# An antibody Fv against a PPOX class F420-dependent enzyme

The target, from Dactylosporangium: MSTLPPDLRTLIESGPLVHLSTINPDGSPQVTVIWVGLDGDDLVSGHMSRYRKLRNIERDPRVALSFTAPRTPDVFLNHYAVLQAHATIEPSEAGAWDLLDRLTKVYMSPDAGFPAPKGPGYIVRYRIGRVTGVGPWTTPPA

The starting Fv: VH: QVQLQQPGSELVRPGASVKLSCKASGYTSNSYHVHWVKQRPGQGLEWIGNIRHDTGATNYNEKFKRKATLTVDTSSNTAYMELSSLTSEDSAVYFCTVQYHQYWGQGTSVTVSS VL: DVVMTQTPLSLPVSLGDQASISCRSSQSAKLFEGIDFLHWYLQKPGQSPKLLIYKASDRYSGVPDRFSGSGSGTDFTLKISRVEAEDLGVYFCSQSGFKSSTFGGGTKLEIK

Modelled complex:
């Protein structure tokens, strides 16, 4: 049984740009924009290098993810989601590239492939804890 | 291992058309792009365009939109490029590639001769 | 189109020399997540190009460590620390981060 609300799953699958917050060594926040996909109830992202955000996660796995729904005419304020999660990093021989190639078809164009030679990378897995925001995927914020 | 098979050469007349093949093997997925690249003798490489193997969706370099037509036969894992209205400027080696040029076919040498 | 300019066009060497090849992109190749979508290929006579370096600095599987790539954005360099006979041929840089993939004009590495 899925613990991810169905309407949130639908939003994630639609390809919203995701703002990922990680914790720098000095405790300050780093915010980057990423692509995400789903693996069961987990969010996943692919990365072709060991960027600072990955080094931050290795030191401190606490992250936040934020993204908005598209504007619709019958909604006064845009819906949005804020997810608190724990992230883990999985080195992969081809899995990160394969994920980026699938996500290219969502985030860029169904006609596109990821525009780099295939190679090793990292998959970041986000185990979702608290879901907040405004929309059908949440109760009112605590 | 991914392999791309192309015929070695084609001799064609000016004004005719030729259809070049590129057969892929060793793939475990159908959702890959086949790219085509032109190399004239002693010259550099020009990207012609690509085609998504499972859908047939194409993207063309503007230079080649009226010269090349890309198609795919998914049942045989074979991509095709048809070159039309051939002139001596079309005499070249034509490569197929996958994964943004990680793997290359051997190339087909096209000679346009009266 | 993104223009890739390689220098030199011809690079005569003796075996064992260090070789350095430059590639300049007319637009920054640094795009998605700071990746440089810049790659290096070797084409030996009568053969198709073979991938050497991708994402500016990553060696492809089976490529000797005497090959190294460096640079970011618009300026990139391929270095060969000790040239061997099997390294002779034409080197191309390529970018893949825009609508059309484009290639440099090539650098012929040859014996003096």
């Amino acid at each position: 049984m899925s613990t991810l609300p169905p309407d949130l799953r639908t939003l994630i699958e639609s390809g919203p740009l995701v703002h990922l917050s990680t914790i720098n060594p000095d405790g300050s926040p780093q915010v980057t924009v990423i692509w995400v996909g789903l693996d069961g109830d987990d969010l996943v992202s692919g990365h072709m290098s060991r960027y600072r955000k990955l080094r931050n996660i290795e030191r401190d796995p606490r992250v936040a993810l934020s993204f908005t729904a598209p504007r619709t005419p019958d909604v006064f304020l845009n819906h949005y989601a804020v997810l608190q999660a724990h992230a883990t990093i999985e080195p992969s021989e081809a899995g990160a590239w394969d994920l980026l190639d699938r996500l290219t078809k969502v985030y860029m164009s169904p006609d596109a492939g990821f525009p780099a030679p295939k190679g090793p990378g990292y998959i970041v897995r986000y185990r979702i804890g608290r879901v907040t925001g405004v929309g059908p995927w949440t109760t009112p914020p605590a | 291992q991914v392999q791309l098979q192309q015929p070695g050469s084609e001799l064609v007349r000016p004004g005719a058309s030729v259809k070049l093949s590129c057969k892929a093997s060793g793939y475990t997925s159908n959702s890959y792009h086949v790219h085509w690249v032109k190399q004239r003798p002693g010259q550099g490489l020009e990207w012609i365009g690509n085609i998504r193997h499972d859908t047939g969706a194409t993207n063309y370099n503007e230079k080649f939109k009226r010269k090349a037509t890309l198609t795919v036969d998914t049942s045989s894992n074979t991509a095709y490029m048809e070159l039309s209205s051939l002139t001596s400027e079309d005499s070249a080696v034509y490569f197929c590639t996958v994964q943004y040029h990680q793997y290359w076919g051997q190339g087909t040498s096209v000679t346009v001769s009266s | 189109d993104v223009v890739m300019t390689q220098t030199p066009l011809s690079l005569p060497v003796s075996l064992g020399d260090q070789a350095s090849i430059s590639c300049r992109s007319s637009q920054s190749a640094k795009l998605f997540e700071g990746i440089d979508f810049l790659h290096w290929y070797l084409q030996k006579p009568g053969q198709s190009p073979k991938l050497l370096i991708y994402k500016a600095s990553d060696r492809y599987s089976g490529v000797p460590d005497r090959f190294s790539g460096s640079g970011s954005g618009t300026d990139f360099t391929l270095k060969i620390s000790r040239v061997e006979a099997e390294d002779l041929g034409v080197y191309f840089c390529s970018q893949s981060g825009f609508k059309s993939s484009t290639f440099g004009g090539g650098t012929k590495l040859e014996i003096k």

The site centres on the target loop from Ser109 to Pro120, which carries acidic Asp111, a nonpolar run from Phe114 to Pro117, and basic Lys118. Helical residues between Trp97 and Met108 also contribute, as do Trp35 and a patch between Gly46 and Lys53.

Binder residues carry H: for the heavy chain or L: for the light, and target residues have no prefix. Numbering is sequential along each chain. Each variant is built on the best design so far, called the reference, and compared with it. All structures and binding effects here are computed rather than measured.

## CDR-L1 and CDR-H3

Q: How would binding shift if the binder took on L:E33N, L:I35A and L:F37Y?

A: It would likely weaken sharply, so the edits are dropped. In the reference's CDR-L1, L:Glu33 forms a salt bridge with Lys53, hydrogen-bonds to His47 and leans on Tyr51. L:Ile35 covers Met48, and L:Phe37 lies against Phe114, Pro115 and Ala116. The variant cannot be placed reliably. Losing charge and nonpolar bulk may matter, but no single edit can be blamed.

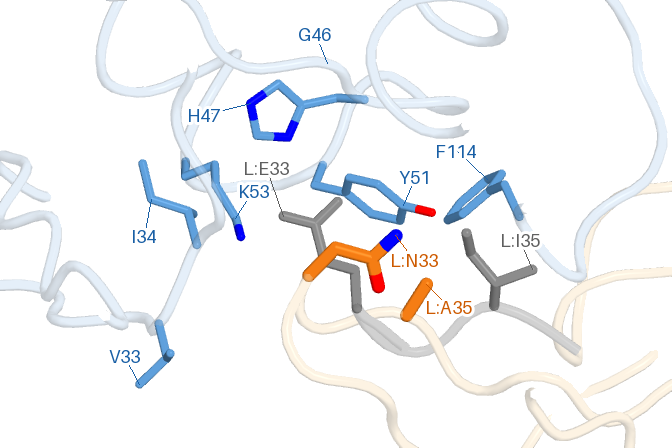
L:E33N and L:I35A near His47, Tyr51 and Lys53, with old side chains gray, new ones orange and target residues blue. In every panel, a dashed line is a polar contact in that particular model; a bond that most other predictions lack is treated as absent in the text.

Q: Might you tell me whether L:F32L makes this a weaker binder?

A: Yes, it is predicted to be much weaker, and the reference stays. L:Phe32 nestles against Trp35, Leu100 and Phe114, whereas leucine yields no dependable model. This largely aromatic cluster may need a broad ring as well as hydrophobicity.

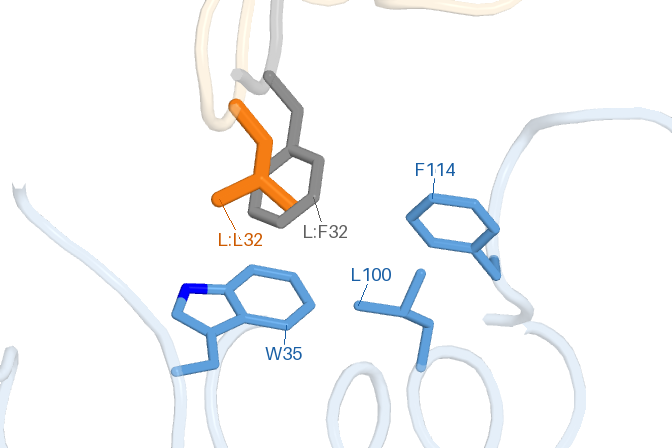
L:F32L beside Trp35, Leu100 and Phe114.

Q: How would you describe the change in predicted affinity from H:Q99D?

A: Predicted affinity holds steady, and the edit is not kept. In CDR-H3, glutamine rests against Lys118, while aspartate meets Trp97 instead. The new negative charge forms no salt bridge with that lysine, and the trade appears even.

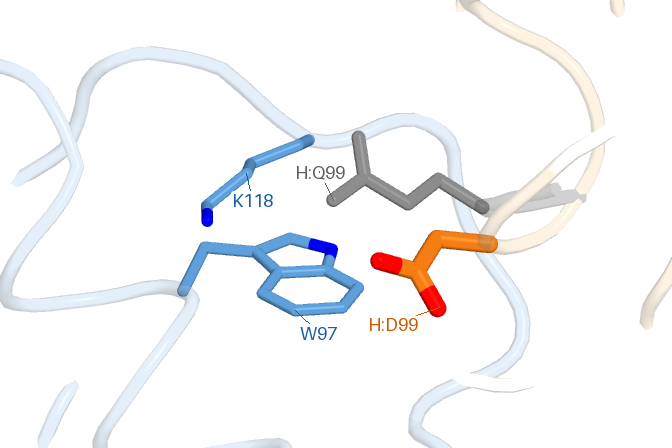
H:Q99D with Trp97 and Lys118.

Q: Is it true that H:Q99T, H:Q102D and L:F32L would leave binding unaffected?

A: No, modelled binding drops, and the reference stands. H:Thr99 trades Lys118 for Trp97. H:Gln102 lies against Pro117 and Lys118 and bonds to the lysine's backbone, but the shorter aspartate only grazes them. L:Leu32 keeps Trp35 and Phe114 while losing Leu100. The contacts do not explain why the drop is milder than with L:F32L alone.

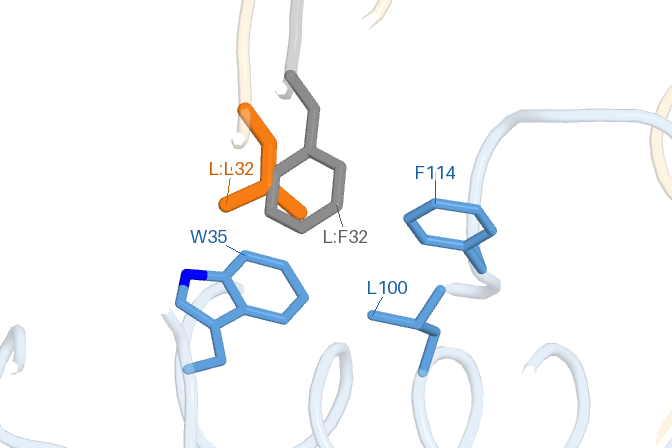
L:F32L in this combination, with Trp35, Leu100 and Phe114.

## CDR-H2 beside Asp111

Q: Can you say whether H:A57L raises binding?

A: It does in the prediction, and this variant becomes the reference. Alanine touches only Asp111, whereas leucine also reaches Pro110, and nearby H:Asn59 gains a hydrogen bond to the Asp111 backbone. A longer nonpolar side chain plausibly suits the proline ring and helps seat the loop.

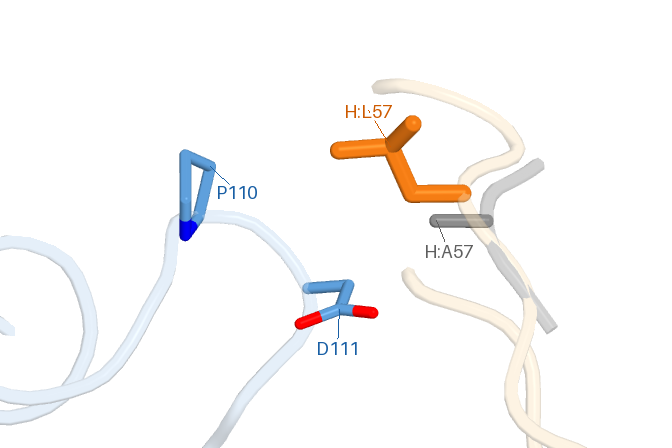
H:A57L with Pro110 and Asp111.

Q: How would binding shift with H:T58K?

A: It would probably not shift, so threonine stays. Both side chains merely brush Asp111. An opposite charge presumably offers little unless it is positioned to pair with the acid.

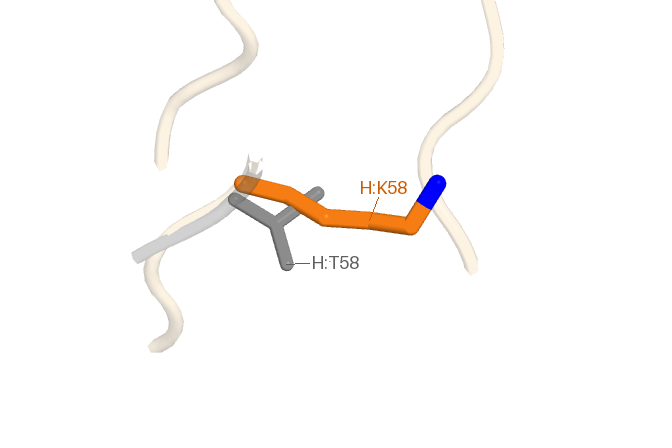
H:T58K, with no target residue close enough to draw.

Q: I wonder, does H:T58L make this a weaker binder?

A: Not weaker, just about equivalent in the model, and it is not adopted. Leucine, like threonine, hardly reaches Asp111. Polar, charged and nonpolar residues fare alike here, which suggests a position at the interface's margin.

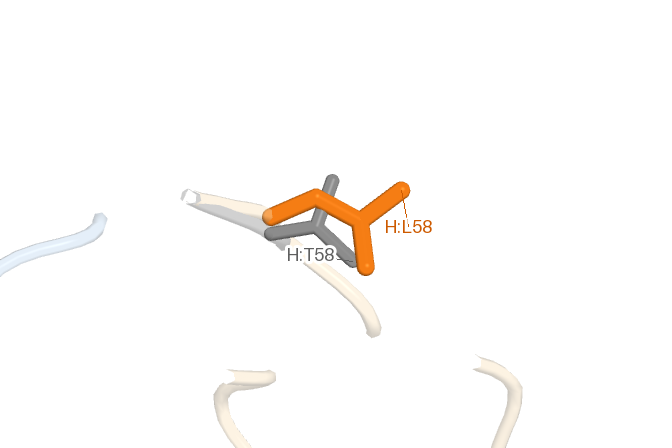
H:T58L, with no target residue within drawing range.

## Around Trp35, Met48 and the target's long loop

Q: What happens to predicted affinity with H:Y100E, L:F32Y and L:D36N?

A: Predicted affinity stays level, and the reference is unchanged. Replacing H:Tyr100 with glutamate gives up Phe114 but retains Pro115 and Ala116. L:Tyr32 loses Leu100 and Phe114, yet stays against Trp35 and hydrogen-bonds to its backbone, which may compensate. Neither L:Asp36 nor its replacement makes a lasting contact.

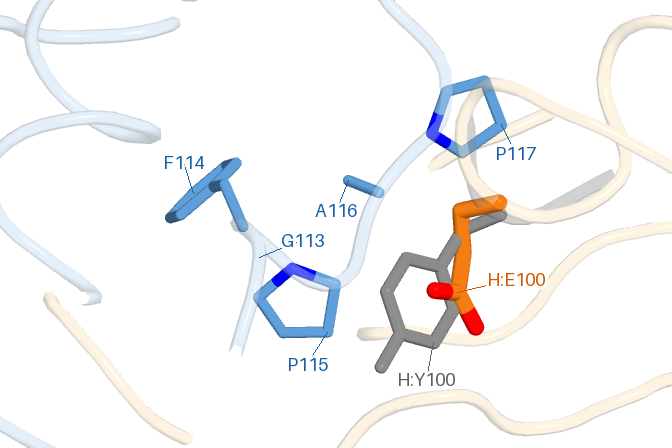
H:Y100E beside the target stretch from Gly113 to Pro117.

Q: Is it true that H:H33W, H:Y100A and L:F32Y would leave binding unaffected?

A: No, computed binding falls steeply, and none is kept. In CDR-H1, tryptophan contacts Asp111 and Ala112 but lacks the bond from H:His33 to the Asp111 backbone. H:Ala100 exchanges Phe114 for Pro117. L:Tyr32 exchanges Phe114 for Ile34 and bonds to the Trp35 backbone. Elsewhere, H:Leu57 loses Pro110, L:Ile35 loses Met48 and L:Tyr54 loses Gly119, suggesting that the combined size changes disturb the wider fit.

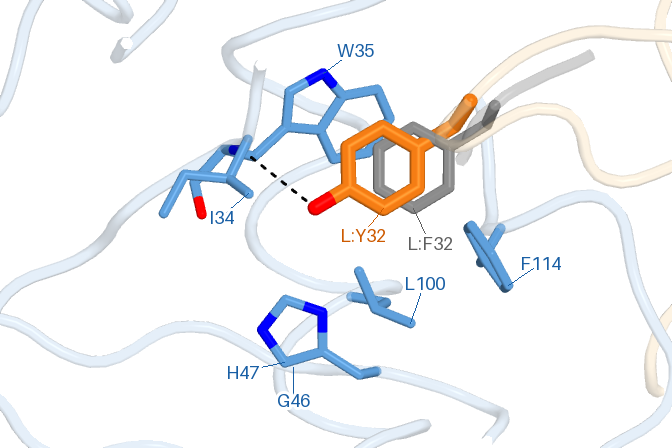
L:F32Y with Ile34, Trp35, Leu100 and Phe114.

Q: Would you say that H:N59E, L:F32M and L:F37Y raise binding?

A: They don't; they greatly lower predicted binding and are discarded. H:Glu59 replaces a bond to the Asp111 backbone with a negative charge near that acid, probably a repulsive pairing. L:Met32 retains only Trp35 from the hydrophobic cluster, while L:Tyr37 preserves phenylalanine's contacts. L:Ile35 and L:Tyr54 again lose Met48 and Gly119. The possible costs of repulsion and the missing ring cannot be separated.

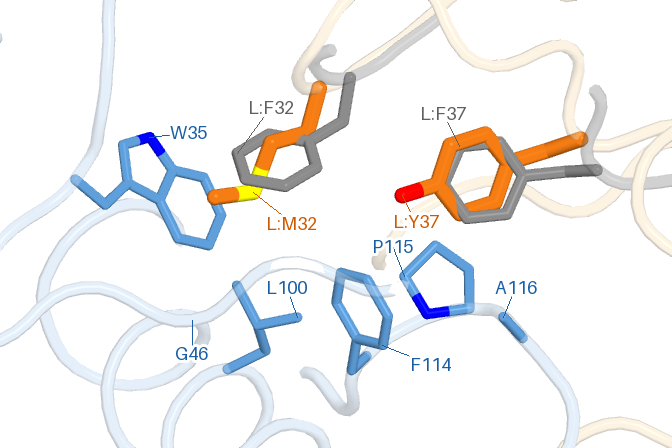
L:F37Y and L:F32M with Trp35, Leu100, Phe114, Pro115 and Ala116.

Q: How would binding shift if CDR-L2 took on L:K55N?

A: It would probably stay about the same, so lysine remains. L:Lys55 lies along Met48 and bonds to its backbone, while the shorter asparagine only skims Met48 and Ala116. Those lysine contacts apparently contribute little overall.

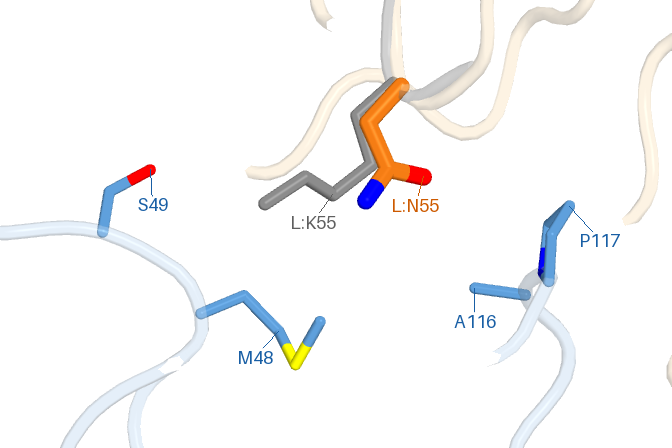
L:K55N with Met48, Ser49, Ala116 and Pro117.

Q: Might you tell me whether H:H33F, H:V34T and H:Y100G make this a weaker binder?

A: Not weaker; it is predicted to be stronger, in fact, and all three enter the reference. H:Phe33 gives up histidine's hydrogen bond but spreads across Asp111, Ala112 and Gly113. H:Thr34, like valine, has no consistent contact. H:Gly100 surrenders tyrosine's packing and scarcely meets Ala116 and Pro117.

Other contacts rearrange. L:His39 takes over from L:Ser96 in bonding to the Pro115 backbone, and L:Phe98 gains Trp35 and Thr104. Packing is lost between H:Gln102 and Lys118, and between L:Tyr54 and Gly119. The edits may together let the target settle more favorably against the light chain.

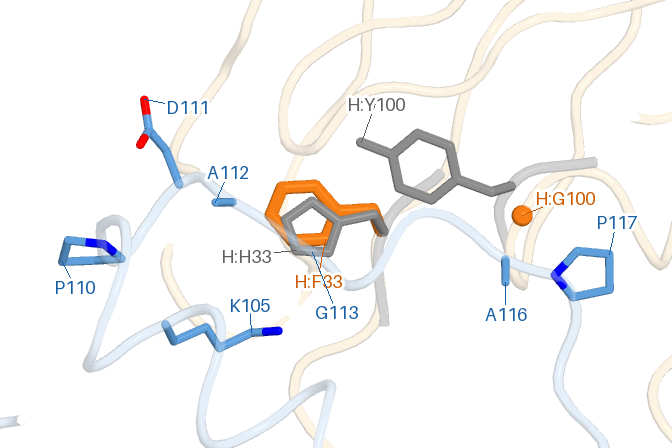
H:H33F and H:Y100G with Asp111, Ala112, Gly113, Ala116 and Pro117.

Q: How does predicted affinity respond to H:Q102W?

A: Predicted affinity falls a long way, and glutamine stays. H:Gln102 touches Pro117 and bonds to the Lys118 backbone, while the tryptophan variant has no trustworthy placement. A bulky indole probably cannot reproduce the slender amide's reach and bonding geometry.

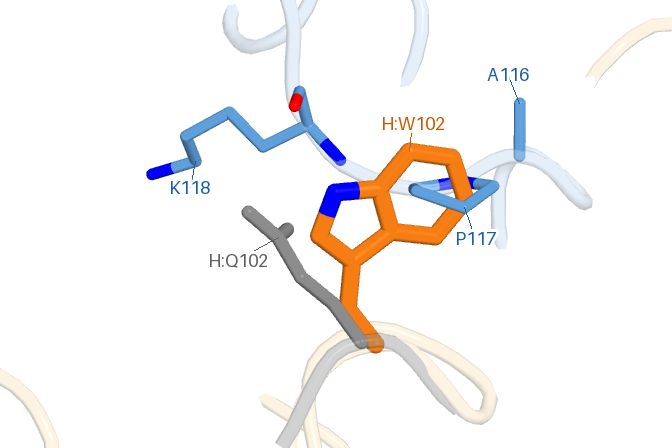
H:Q102W overlaid on the reference pose, with Ala116, Pro117 and Lys118.

## The heavy-chain loops, CDR-L1 and CDR-L3

Q: Is it true that H:L57D, H:N59W and L:E33D would leave binding unaffected?

A: No, binding is expected to drop severely, and the reference holds. No reliable complex emerges, so only the old contacts offer clues. H:Asp57 would put an acid where leucine meets Pro110 and Asp111. H:Trp59 removes the amide that bonds to the Asp111 backbone. L:Asp33 keeps its charge but may fall short of His47 and Lys53. Any of these could contribute.

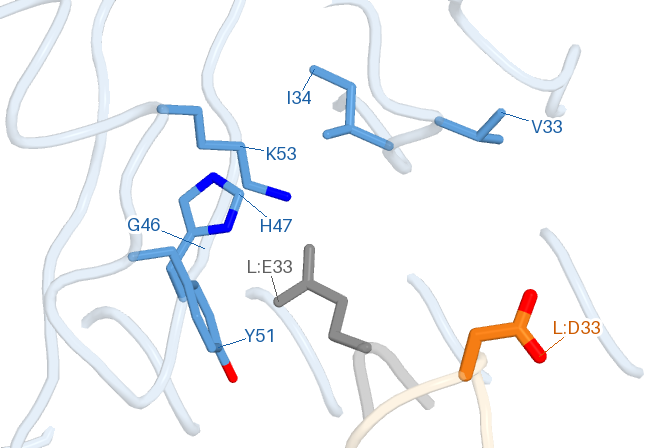
L:E33D overlaid on the reference pose, with His47, Tyr51 and Lys53.

Q: Can you say whether H:F33L, H:R52K and H:N59V raise binding?

A: They don't; modelled binding is far lower, and they are set aside. H:Leu33 only grazes the stretch that phenylalanine covers. H:Lys52 stays against the like-charged Lys105 but lacks arginine's bond to the Pro110 backbone. H:Val59 touches Asp111 without asparagine's hydrogen bond. L:Ser96 regains its bond to Pro115, while L:Glu33 loses a backbone bond with Tyr51. A looser hold on Pro110 through Gly113 is a plausible cause.

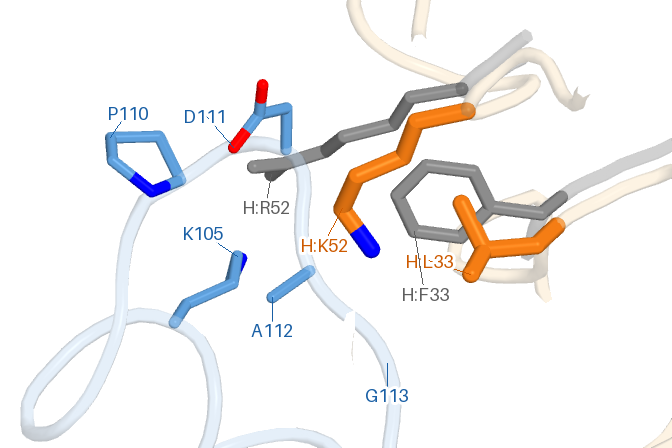
H:F33L and H:R52K with Lys105 and the stretch from Pro110 to Gly113.

Q: How would binding shift with L:F32A?

A: It would likely weaken greatly, so phenylalanine is retained. The variant finds no convincing bound arrangement. A methyl group presumably cannot span Trp35, Leu100 and Phe114 as the ring does, in keeping with the leucine result.

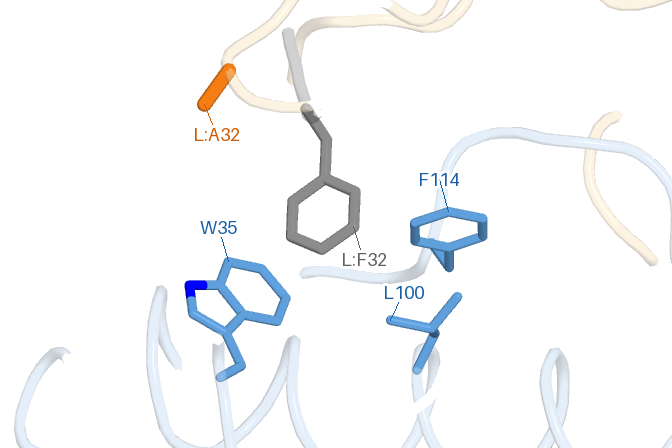
L:F32A overlaid on the reference pose, with Trp35, Leu100 and Phe114.

Q: I wonder, do H:S31D, H:G100N and L:G97F make this a weaker binder?

A: No, the prediction is a stronger one, and all three are carried forward. H:Ser31 hardly meets the target helix, whereas aspartate rests against the oppositely charged Lys105, though also near acidic Asp101. H:Asn100 contacts Pro115, Ala116 and Pro117, where glycine offers little. In CDR-L3, L:Phe97 only brushes Gly113 and Pro115, as glycine does. H:Gln99 gains a hydrogen bond to Lys118, and H:Gln102 and L:Tyr54 recover their packing with Lys118 and Gly119. Fuller coverage of the loop may explain the gain, though no edit is tested alone.

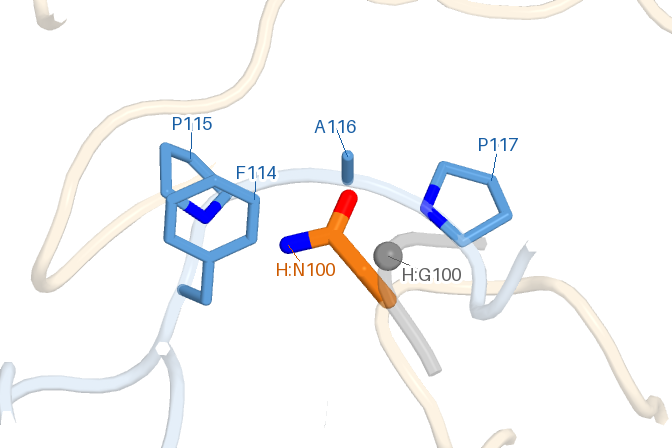
H:G100N with Phe114, Pro115, Ala116 and Pro117.

## The whole interface

This variant is the best overall and is predicted to bind far better than the start. It carries H:S31D, H:H33F, H:V34T, H:A57L, H:Y100N and L:G97F.

Its sequence: VH: QVQLQQPGSELVRPGASVKLSCKASGYTSNDYFTHWVKQRPGQGLEWIGNIRHDTGLTNYNEKFKRKATLTVDTSSNTAYMELSSLTSEDSAVYFCTVQNHQYWGQGTSVTVSS VL: DVVMTQTPLSLPVSLGDQASISCRSSQSAKLFEGIDFLHWYLQKPGQSPKLLIYKASDRYSGVPDRFSGSGSGTDFTLKISRVEAEDLGVYFCSQSFFKSSTFGGGTKLEIK

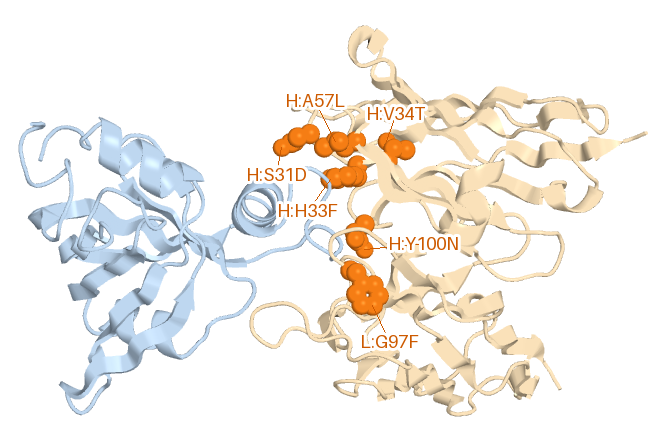
The final complex, with the target pale blue, the binder pale orange and side chains that differ from the start as orange spheres.

On the light chain, the predictions favor an aromatic ring at L:32 against Trp35, Leu100 and Phe114. Phenylalanine is the best supported, and tyrosine is tolerated in one combination. They also favor keeping L:Glu33 beside His47 and Lys53, although that evidence comes from grouped edits.

On the heavy chain, they favor side chains that cover the long loop and bond to its backbone. Nonpolar H:Leu57 meets Pro110, and H:Gln102 offers an amide to Lys118. Grouped edits also support H:Phe33 over Asp111 to Gly113, H:Arg52 and H:Asn59 as backbone partners, and H:Asp31 together with H:Asn100. Positions H:58, H:99 and L:55 appear indifferent to the single edits tried.

The predictions argue most directly against smaller aliphatic residues at L:32 and tryptophan at H:102. More tentatively, they disfavor acids facing Asp111 and combinations that strip away several bonds to the loop's backbone.